Substitutions in a minibinder against N-glycosidase YbiA

The surface this binder covers on N-glycosidase YbiA, from Pseudomonadota, is a largely hydrophobic patch of helices, edged with charged side chains and neighbored by loops. All structures and binding outcomes here are computed predictions, not measurements.

Target sequence: MDTIYFYDPRRGEFCFLSNLHPRPLVFAGTEYDTPEHAFQVEKALSPRMKNWLKQAPTPELAAVAGDALTEEETVPDWANICVEVMSSIVRAKFDGAEDLKQCLLATGDRKLAECSPIDGEVARFWGEYQGQGENRLGKILMALRAAYRSEK

The 75-residue starting minibinder: MKLTEEEKKLVEEVRKKLEEFYKEVKEKNVKDPDEKWQLRVEALLIKAQVPIIPNYEKERKELKKIVDEIVELLK

Modelled complex:
């Protein structure tokens, strides 16, 4: 039973699985440079902060800027809704990119897991560190893969 | 993990930058919420000049303490 571990957004066969992979998407009628941009824009409460995040020149900057938001600057109840938001963004990414959809389907039935080289709560929530974690992003990707397969 | 002299120098340079930034933030006494957020982002970016790899894990934790103080000023 093979596992596909992914992390680097720009290199490797599976870099397309990363939220930071530089492939634009349309989500809720707005174009974003990456899923990471869209996620951080959804997280920020203020329209001015949303606009700044949308225009961040790299997804890494968008992530750092999202980490710098206080609780008061963040959409209420974010901890309870962020997985659904991520799921919707990831669906939009692949719905809008037939080539990426086919790459996702080509992963077959293998486990997908984001593997951070650095341990942390965020790393274990969305992915794994040394095989340990919630792997929420991997679970979203695998569920989407299954949904696409059943639509055929 | 033992750092090389060059790696130790990098960590010390970043520590100095963060300490100077703390002083600047304290003197500015910024009130605008958007500017406060951007300064918090800048503090995190200064820390990120130390690579996010296992070699620096202890040092990044120490630098995080300085960033936390800057963030507290900017709440």
């Amino acid at each position: 039973m093979d596992t596909i571990y992914f992390y680097d957004p720009r290199r490797g066969e599976f870099c397309f699985l990363s939220n930071l992979h530089p492939r634009p998407l349309v989500f809720a009628g707005t174009e974003y440079d990456t899923p990471e941009h869209a996620f951080q824009v959804e997280k920020a409460l203020s329209p001015r902060m949303k606009n700044w995040l949308k225009q961040a020149p790299t997804p890494e900057l968008a992530a750092v800027a999202g980490d710098a938001l206080t609780e008061e600057e963040t959409v209420p109840d974010w901890a309870n809704i962020c997985v659904e938001v991520m799921s919707s963004i990831v669906r939009a990414k692949f719905d809008g990119a037939e080539d990426l959809k086919q790459c996702l389907l080509a992963t077959g039935d293998r486990k997908l897991a984001e593997c951070s080289p650095i341990d942390g709560e965020v790393a274990r929530f969305w992915g794994e560190y040394q095989g340990q974690g919630e792997n929420r992003l991997g679970k979203i990707l695998m569920a989407l893969r299954a949904a696409y397969r059943s639509e055929k | 993990m033992k750092l090389t002299e060059e790696e130790k120098k990098l960590v010390e340079e970043v520590r100095k930058k963060l300490e100077e930034f703390y002083k600047e933030v304290k003197e500015k006494n910024v009130k605008d919420p958007d500017e406060k957020w951007q300064l918090r982002v800048e503090a995190l970016l200064i820390k990120a000049q130390v690579p996010i790899i296992p070699n620096y894990e202890k040092e990044r934790k120490e630098l995080k303490k300085i960033v936390d103080e800057i963030v507290e000023l900017l709440k």

The binder's second helix lies across the patch, with W37, V41, L44 and L45 meeting target residues between M49 and L69. At the edges, binder D34 pairs with target R48, and binder R40 with target E73. The binder's following loop rests on target I118. Each variant is made from, and compared with, the best design so far.

Problem: Is the W37V, L44I variant predicted to be the better binder?

Solution: No, predicted far worse. Binder W37 nestles among target M49, W52, L53, A65, A68 and L69 and hydrogen-bonds to the A65 backbone, while binder L44 covers target V64 and A68. The variant cannot be placed reliably. Valine probably leaves a hollow, though either substitution could be responsible.

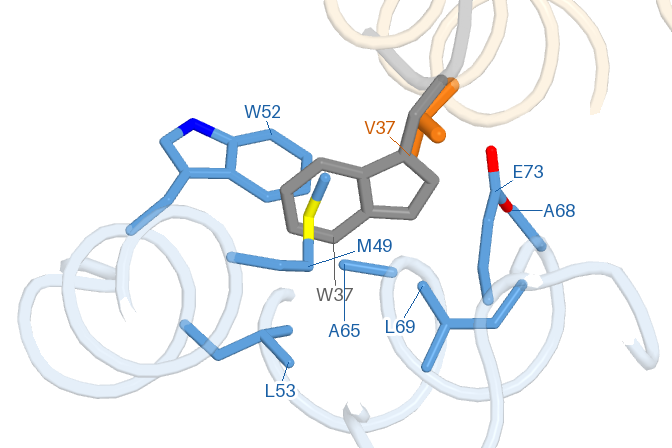
W37V, with the old side chain gray, the new one orange, and target residues including M49, W52 and A65 blue. The close-ups each come from a single predicted structure, whose polar contacts are dashed; the text follows the consensus of the predictions, so the two can differ.

Problem: Tighter or looser binding after W37L and I52L?

Solution: Looser, by prediction. Binder L52 still meets target I118, but binder L37 gives up target L53 and A65, hydrogen bond included. That loss seems the likelier cause, even though binder Q38 and V41 now lean on target W52.

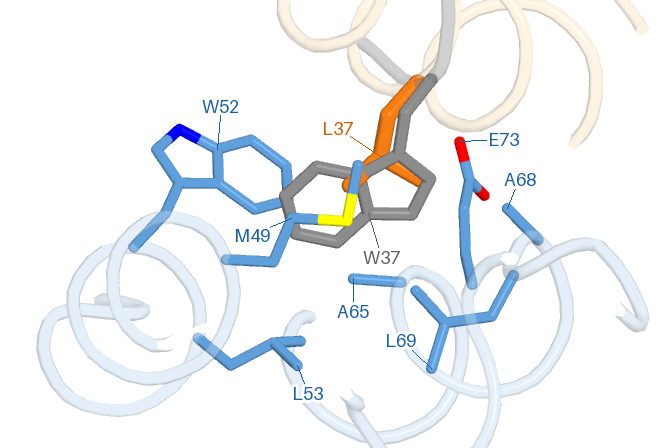
W37L among target M49, W52, L53, A65, A68 and L69.

Problem: Is A48E with I52K an upgrade?

Solution: Yes, a predicted upgrade, and both substitutions carry forward. Binder E48 grazes target V64 where alanine had no steady partner, and binder K52 lies against target I118 as isoleucine did. Charged side chains may suit these peripheral sites, but the contacts do not explain the gain.

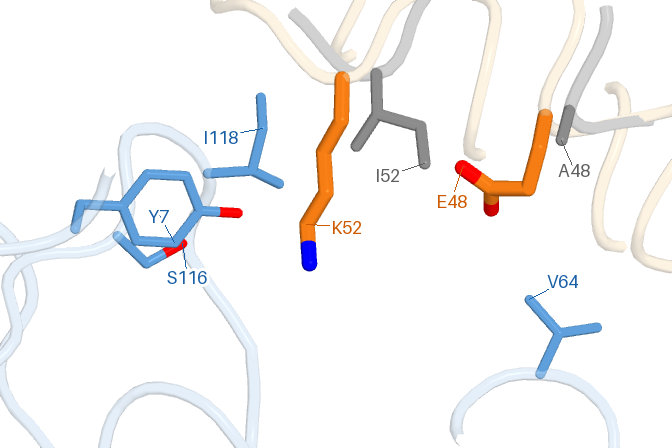
I52K and A48E with target Y7, V64, S116 and I118.

Problem: What's the verdict on R40A with K52R?

Solution: Unfavorable, with much weaker predicted binding and no dependable bound structure. Binder R40 forms a salt bridge with target E73 and a hydrogen bond to the target's A68 backbone. Alanine's side chain can do neither, which makes it a stronger suspect than the conservative loop substitution.

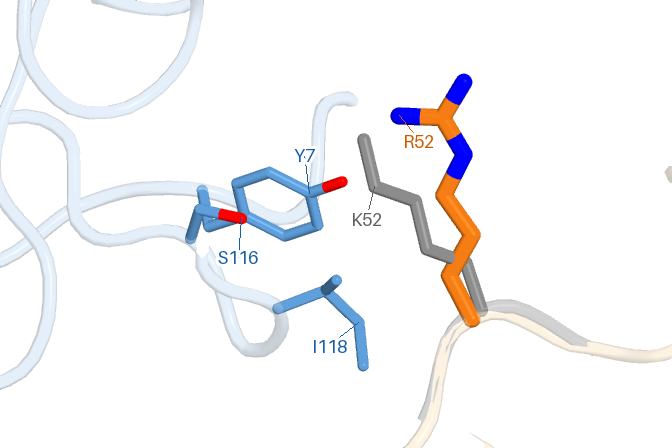
K52R, laid onto the earlier design's pose, near target Y7, S116 and I118.

Problem: Up, down, or flat: binding after R40L and P54A?

Solution: Sharply down in the prediction, and the binder's placement becomes uncertain. Leucine cannot supply arginine's polar links. Binder P54 only brushes target P117 and I118, but replacing it might also loosen the loop.

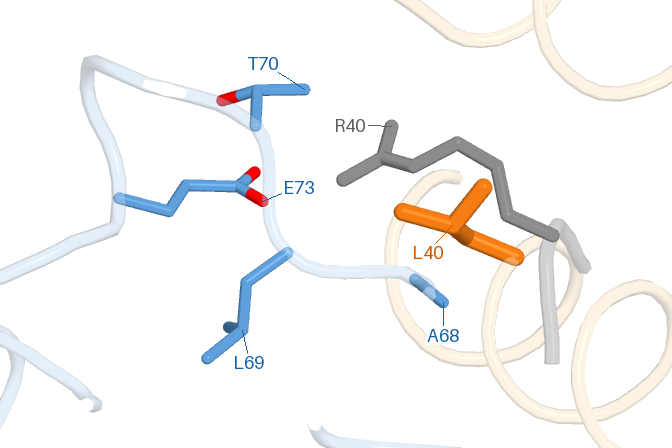
R40L, laid onto the earlier design's pose, near target A68, L69, T70 and E73.

Problem: Does the binder bind the target better with W37F and V41M?

Solution: No, it is modelled as far worse. Binder F37 keeps only target M49 and W52, while binder M41 adds target W52 to valine's contact with target A65. Binder R40 loses its backbone hydrogen bond, and binder L44 and L45 lose target D67 and V64, respectively. Together, the substitutions appear to unseat the helix.

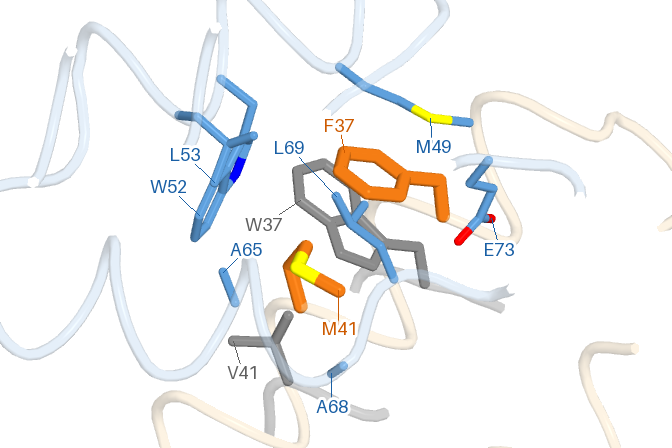
W37F and V41M with target M49, W52, A65 and A68.

Problem: Is the R40K variant predicted to be the better binder?

Solution: No, predicted far worse. Lysine keeps both the salt bridge to target E73 and the hydrogen bond to target A68. Binder L44 loses target D67, but other packing appears, so the contacts hardly explain the drop. Arginine's broad, flat guanidinium group may offer a geometry that lysine cannot match.

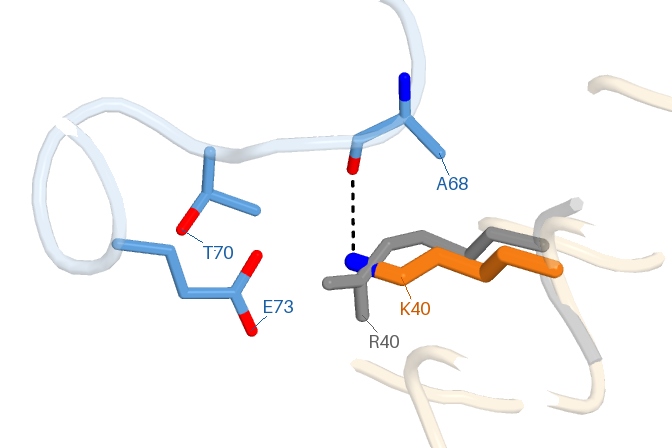
R40K beside target A68, T70 and E73.

Problem: Tighter or looser binding after W37F and K52P?

Solution: Neither, really, as computed, so neither substitution is kept. Binder F37 loses target L53 and the hydrogen bond but retains its other partners, and binder P52 only skims target I118. An aromatic ring may be enough at position 37, which casts suspicion on V41M in the earlier pairing.

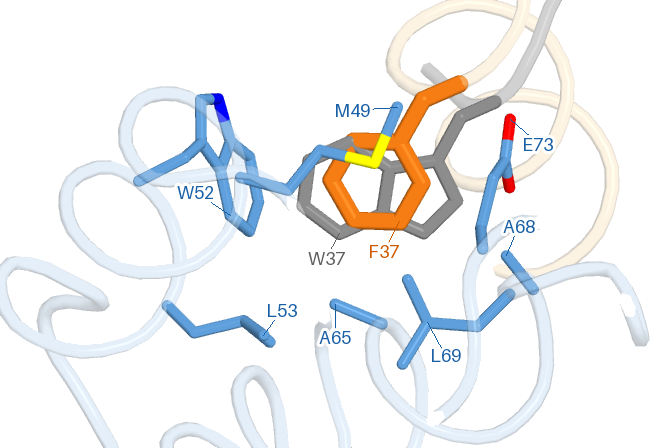
W37F among target M49, W52, L53, A65, A68 and L69.

Problem: Is R40F an upgrade?

Solution: No, a large predicted downgrade, with no trustworthy docking. Phenylalanine offers bulk, but no charge for target E73 and no side-chain donor for the target's A68 backbone. Size alone apparently cannot replace arginine.

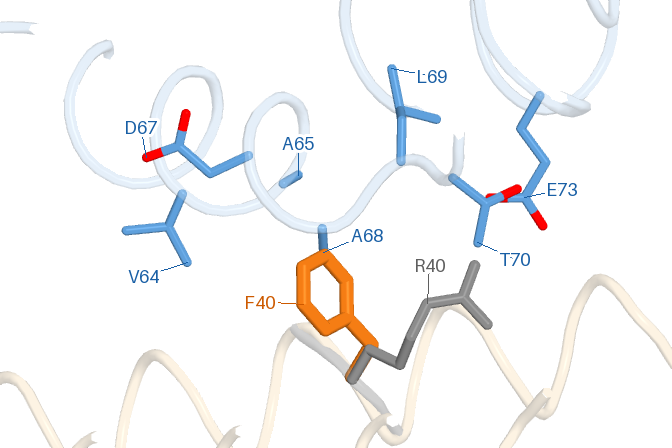
R40F, laid onto the earlier design's pose, near target D67, A68 and E73.

Problem: What's the verdict on K52I with E57W?

Solution: Unfavorable, with far weaker binding expected. Binder I52 keeps target I118. In the binder's third helix, E57 lightly touches target I118, D119 and Y129, whereas W57 presses against target P117, I118 and Y129 and hydrogen-bonds to the P117 backbone. The added contact does not explain the loss, which could come from either substitution.

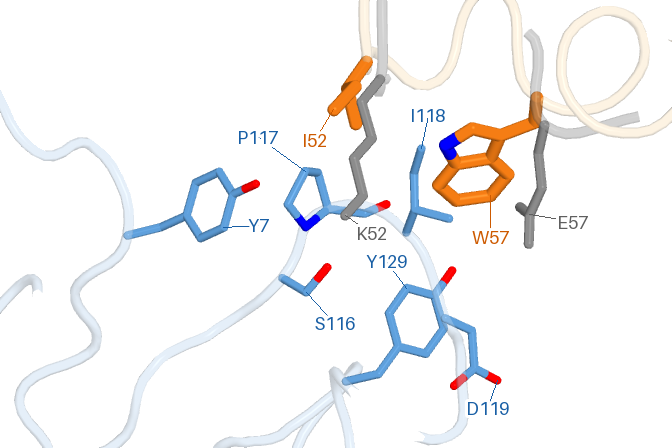
E57W and K52I with target P117, I118, D119 and Y129.

Problem: Up, down, or flat: binding after W37M and V41L?

Solution: Far down, by prediction, and no reliable complex emerges. Flexible methionine lacks tryptophan's broad face and hydrogen-bond donor, while leucine may crowd the spot where valine meets target A65.

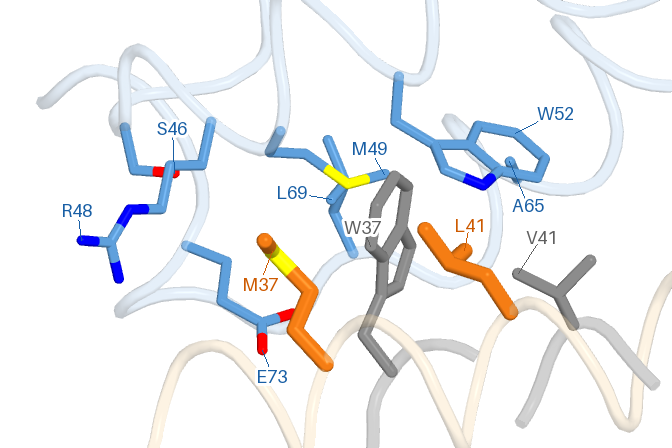
W37M and V41L with target M49, W52, A65 and L69.

Problem: Does the binder bind better with W37F and I53G?

Solution: No, predicted about the same, and the best design so far stands. Binder F37 again keeps tryptophan's packing except with target L53, and lacks its hydrogen bond. In the binder's loop, glycine grazes target I118 just as isoleucine did, suggesting that this side chain contributes little.

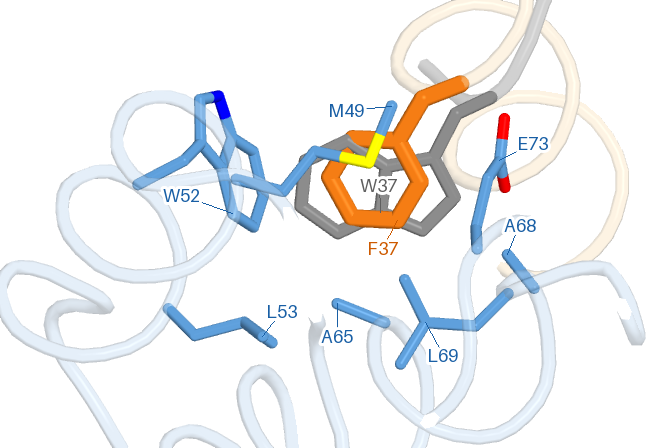
W37F with target M49, W52, L53, A65, A68 and L69.

Problem: Is the R40Y variant predicted to be the better binder?

Solution: No, predicted far worse, without a convincing bound position. Tyrosine can donate a hydrogen bond, but its rigid, neutral ring presumably cannot link target A68 and E73 as arginine does.

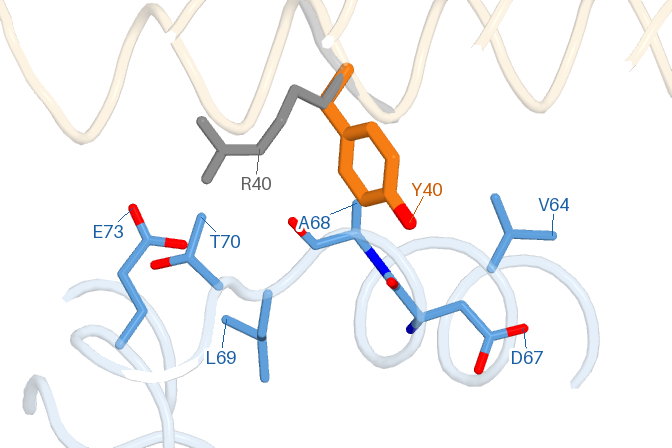
R40Y, laid onto the earlier design's pose, near target A68, T70 and E73.

Problem: Tighter or looser binding after V41L?

Solution: Looser, as modelled. Binder L41 keeps target A65 and adds target W52 and V64, but binder W37 loses target L53 and binder L45 loses target L61. The larger side chain seems to prop its neighbors away, consistent with both earlier variants that enlarge this position.

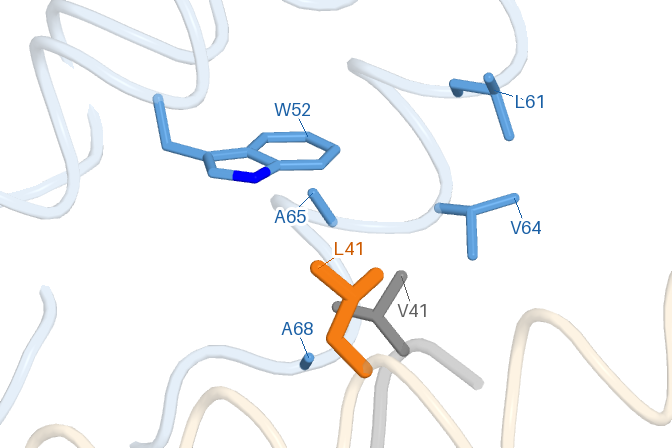
V41L among target W52, L61, V64, A65 and A68.

Problem: Is K17A with Q38R an upgrade?

Solution: Yes, a predicted upgrade, and both substitutions are kept. Binder R38 settles against target W52, which glutamine only brushed, and binder P54 closes on target P117. A cation–π attraction between arginine and tryptophan is plausible. Position 17, in the binder's first helix, has no steady target contact before or after, but an indirect contribution remains possible.

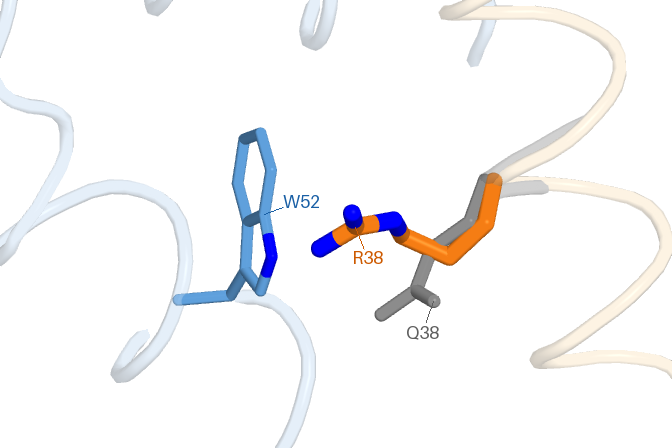
Q38R beside target W52.

Problem: What's the verdict on R38D with E48A?

Solution: Unfavorable, with weaker predicted binding. Binder D38 trades packing against target W52 for a salt bridge with target R48, and binder A48 loses glutamate's light touch on target V64. The new bridge apparently does not compensate, though the blame cannot be divided between the substitutions.

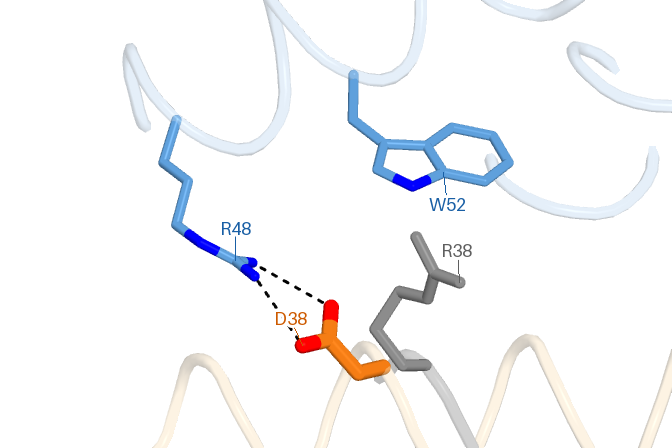
R38D with target R48 and W52.

Problem: Up, down, or flat: binding after L44K?

Solution: Up, by prediction, and the substitution is kept. Binder K44 preserves leucine's packing against target V64, D67 and A68 and adds a salt bridge to D67. Its hydrocarbon stem seems to do leucine's job while its charged tip reaches the acid.

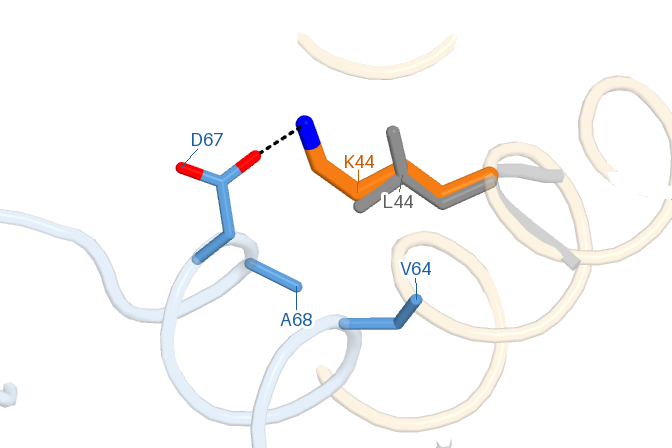
L44K beside target V64, D67 and A68.

The best design overall carries K17A, Q38R, L44K, A48E and I52K. It is predicted to bind far better than the start, with a confidently modelled interface.

Final sequence: MKLTEEEKKLVEEVRKALEEFYKEVKEKNVKDPDEKWRLRVEAKLIKEQVPKIPNYEKERKELKKIVDEIVELLK

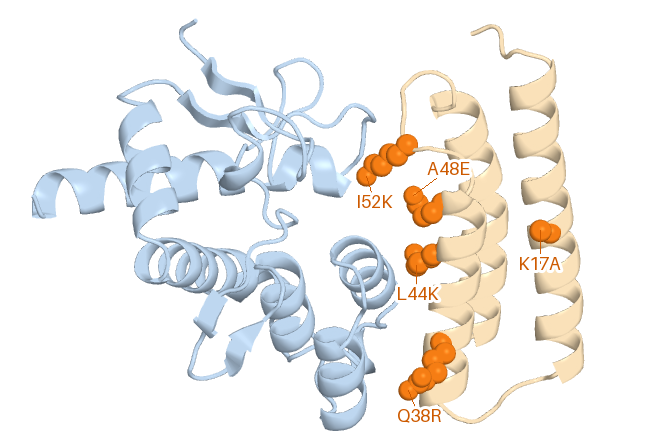
The final complex, with the target pale blue, the binder pale orange, and side chains that differ from the start as orange spheres.

What, then, does this target want from a binder? The predictions favor a helix with a large aromatic at position 37, set among target M49, W52, A65 and L69. Tryptophan serves, and phenylalanine is comparable in the variants that keep V41. They favor arginine at binder position 40 to link target A68 and E73, compact valine at binder position 41, and lysine over leucine at binder position 44, facing target D67.

Around that core, binder D34 pairs with target R48 and binder L45 covers target L61 and V64, though neither is varied here. Binder K52, P54 and E57 meet the target loop at P117 and I118. Binder R38, E48 and K52 belong to favored variants, but none is tested alone. The predictions argue against aliphatic replacements for binder W37, larger side chains at binder V41, and every replacement tried for binder R40, even lysine.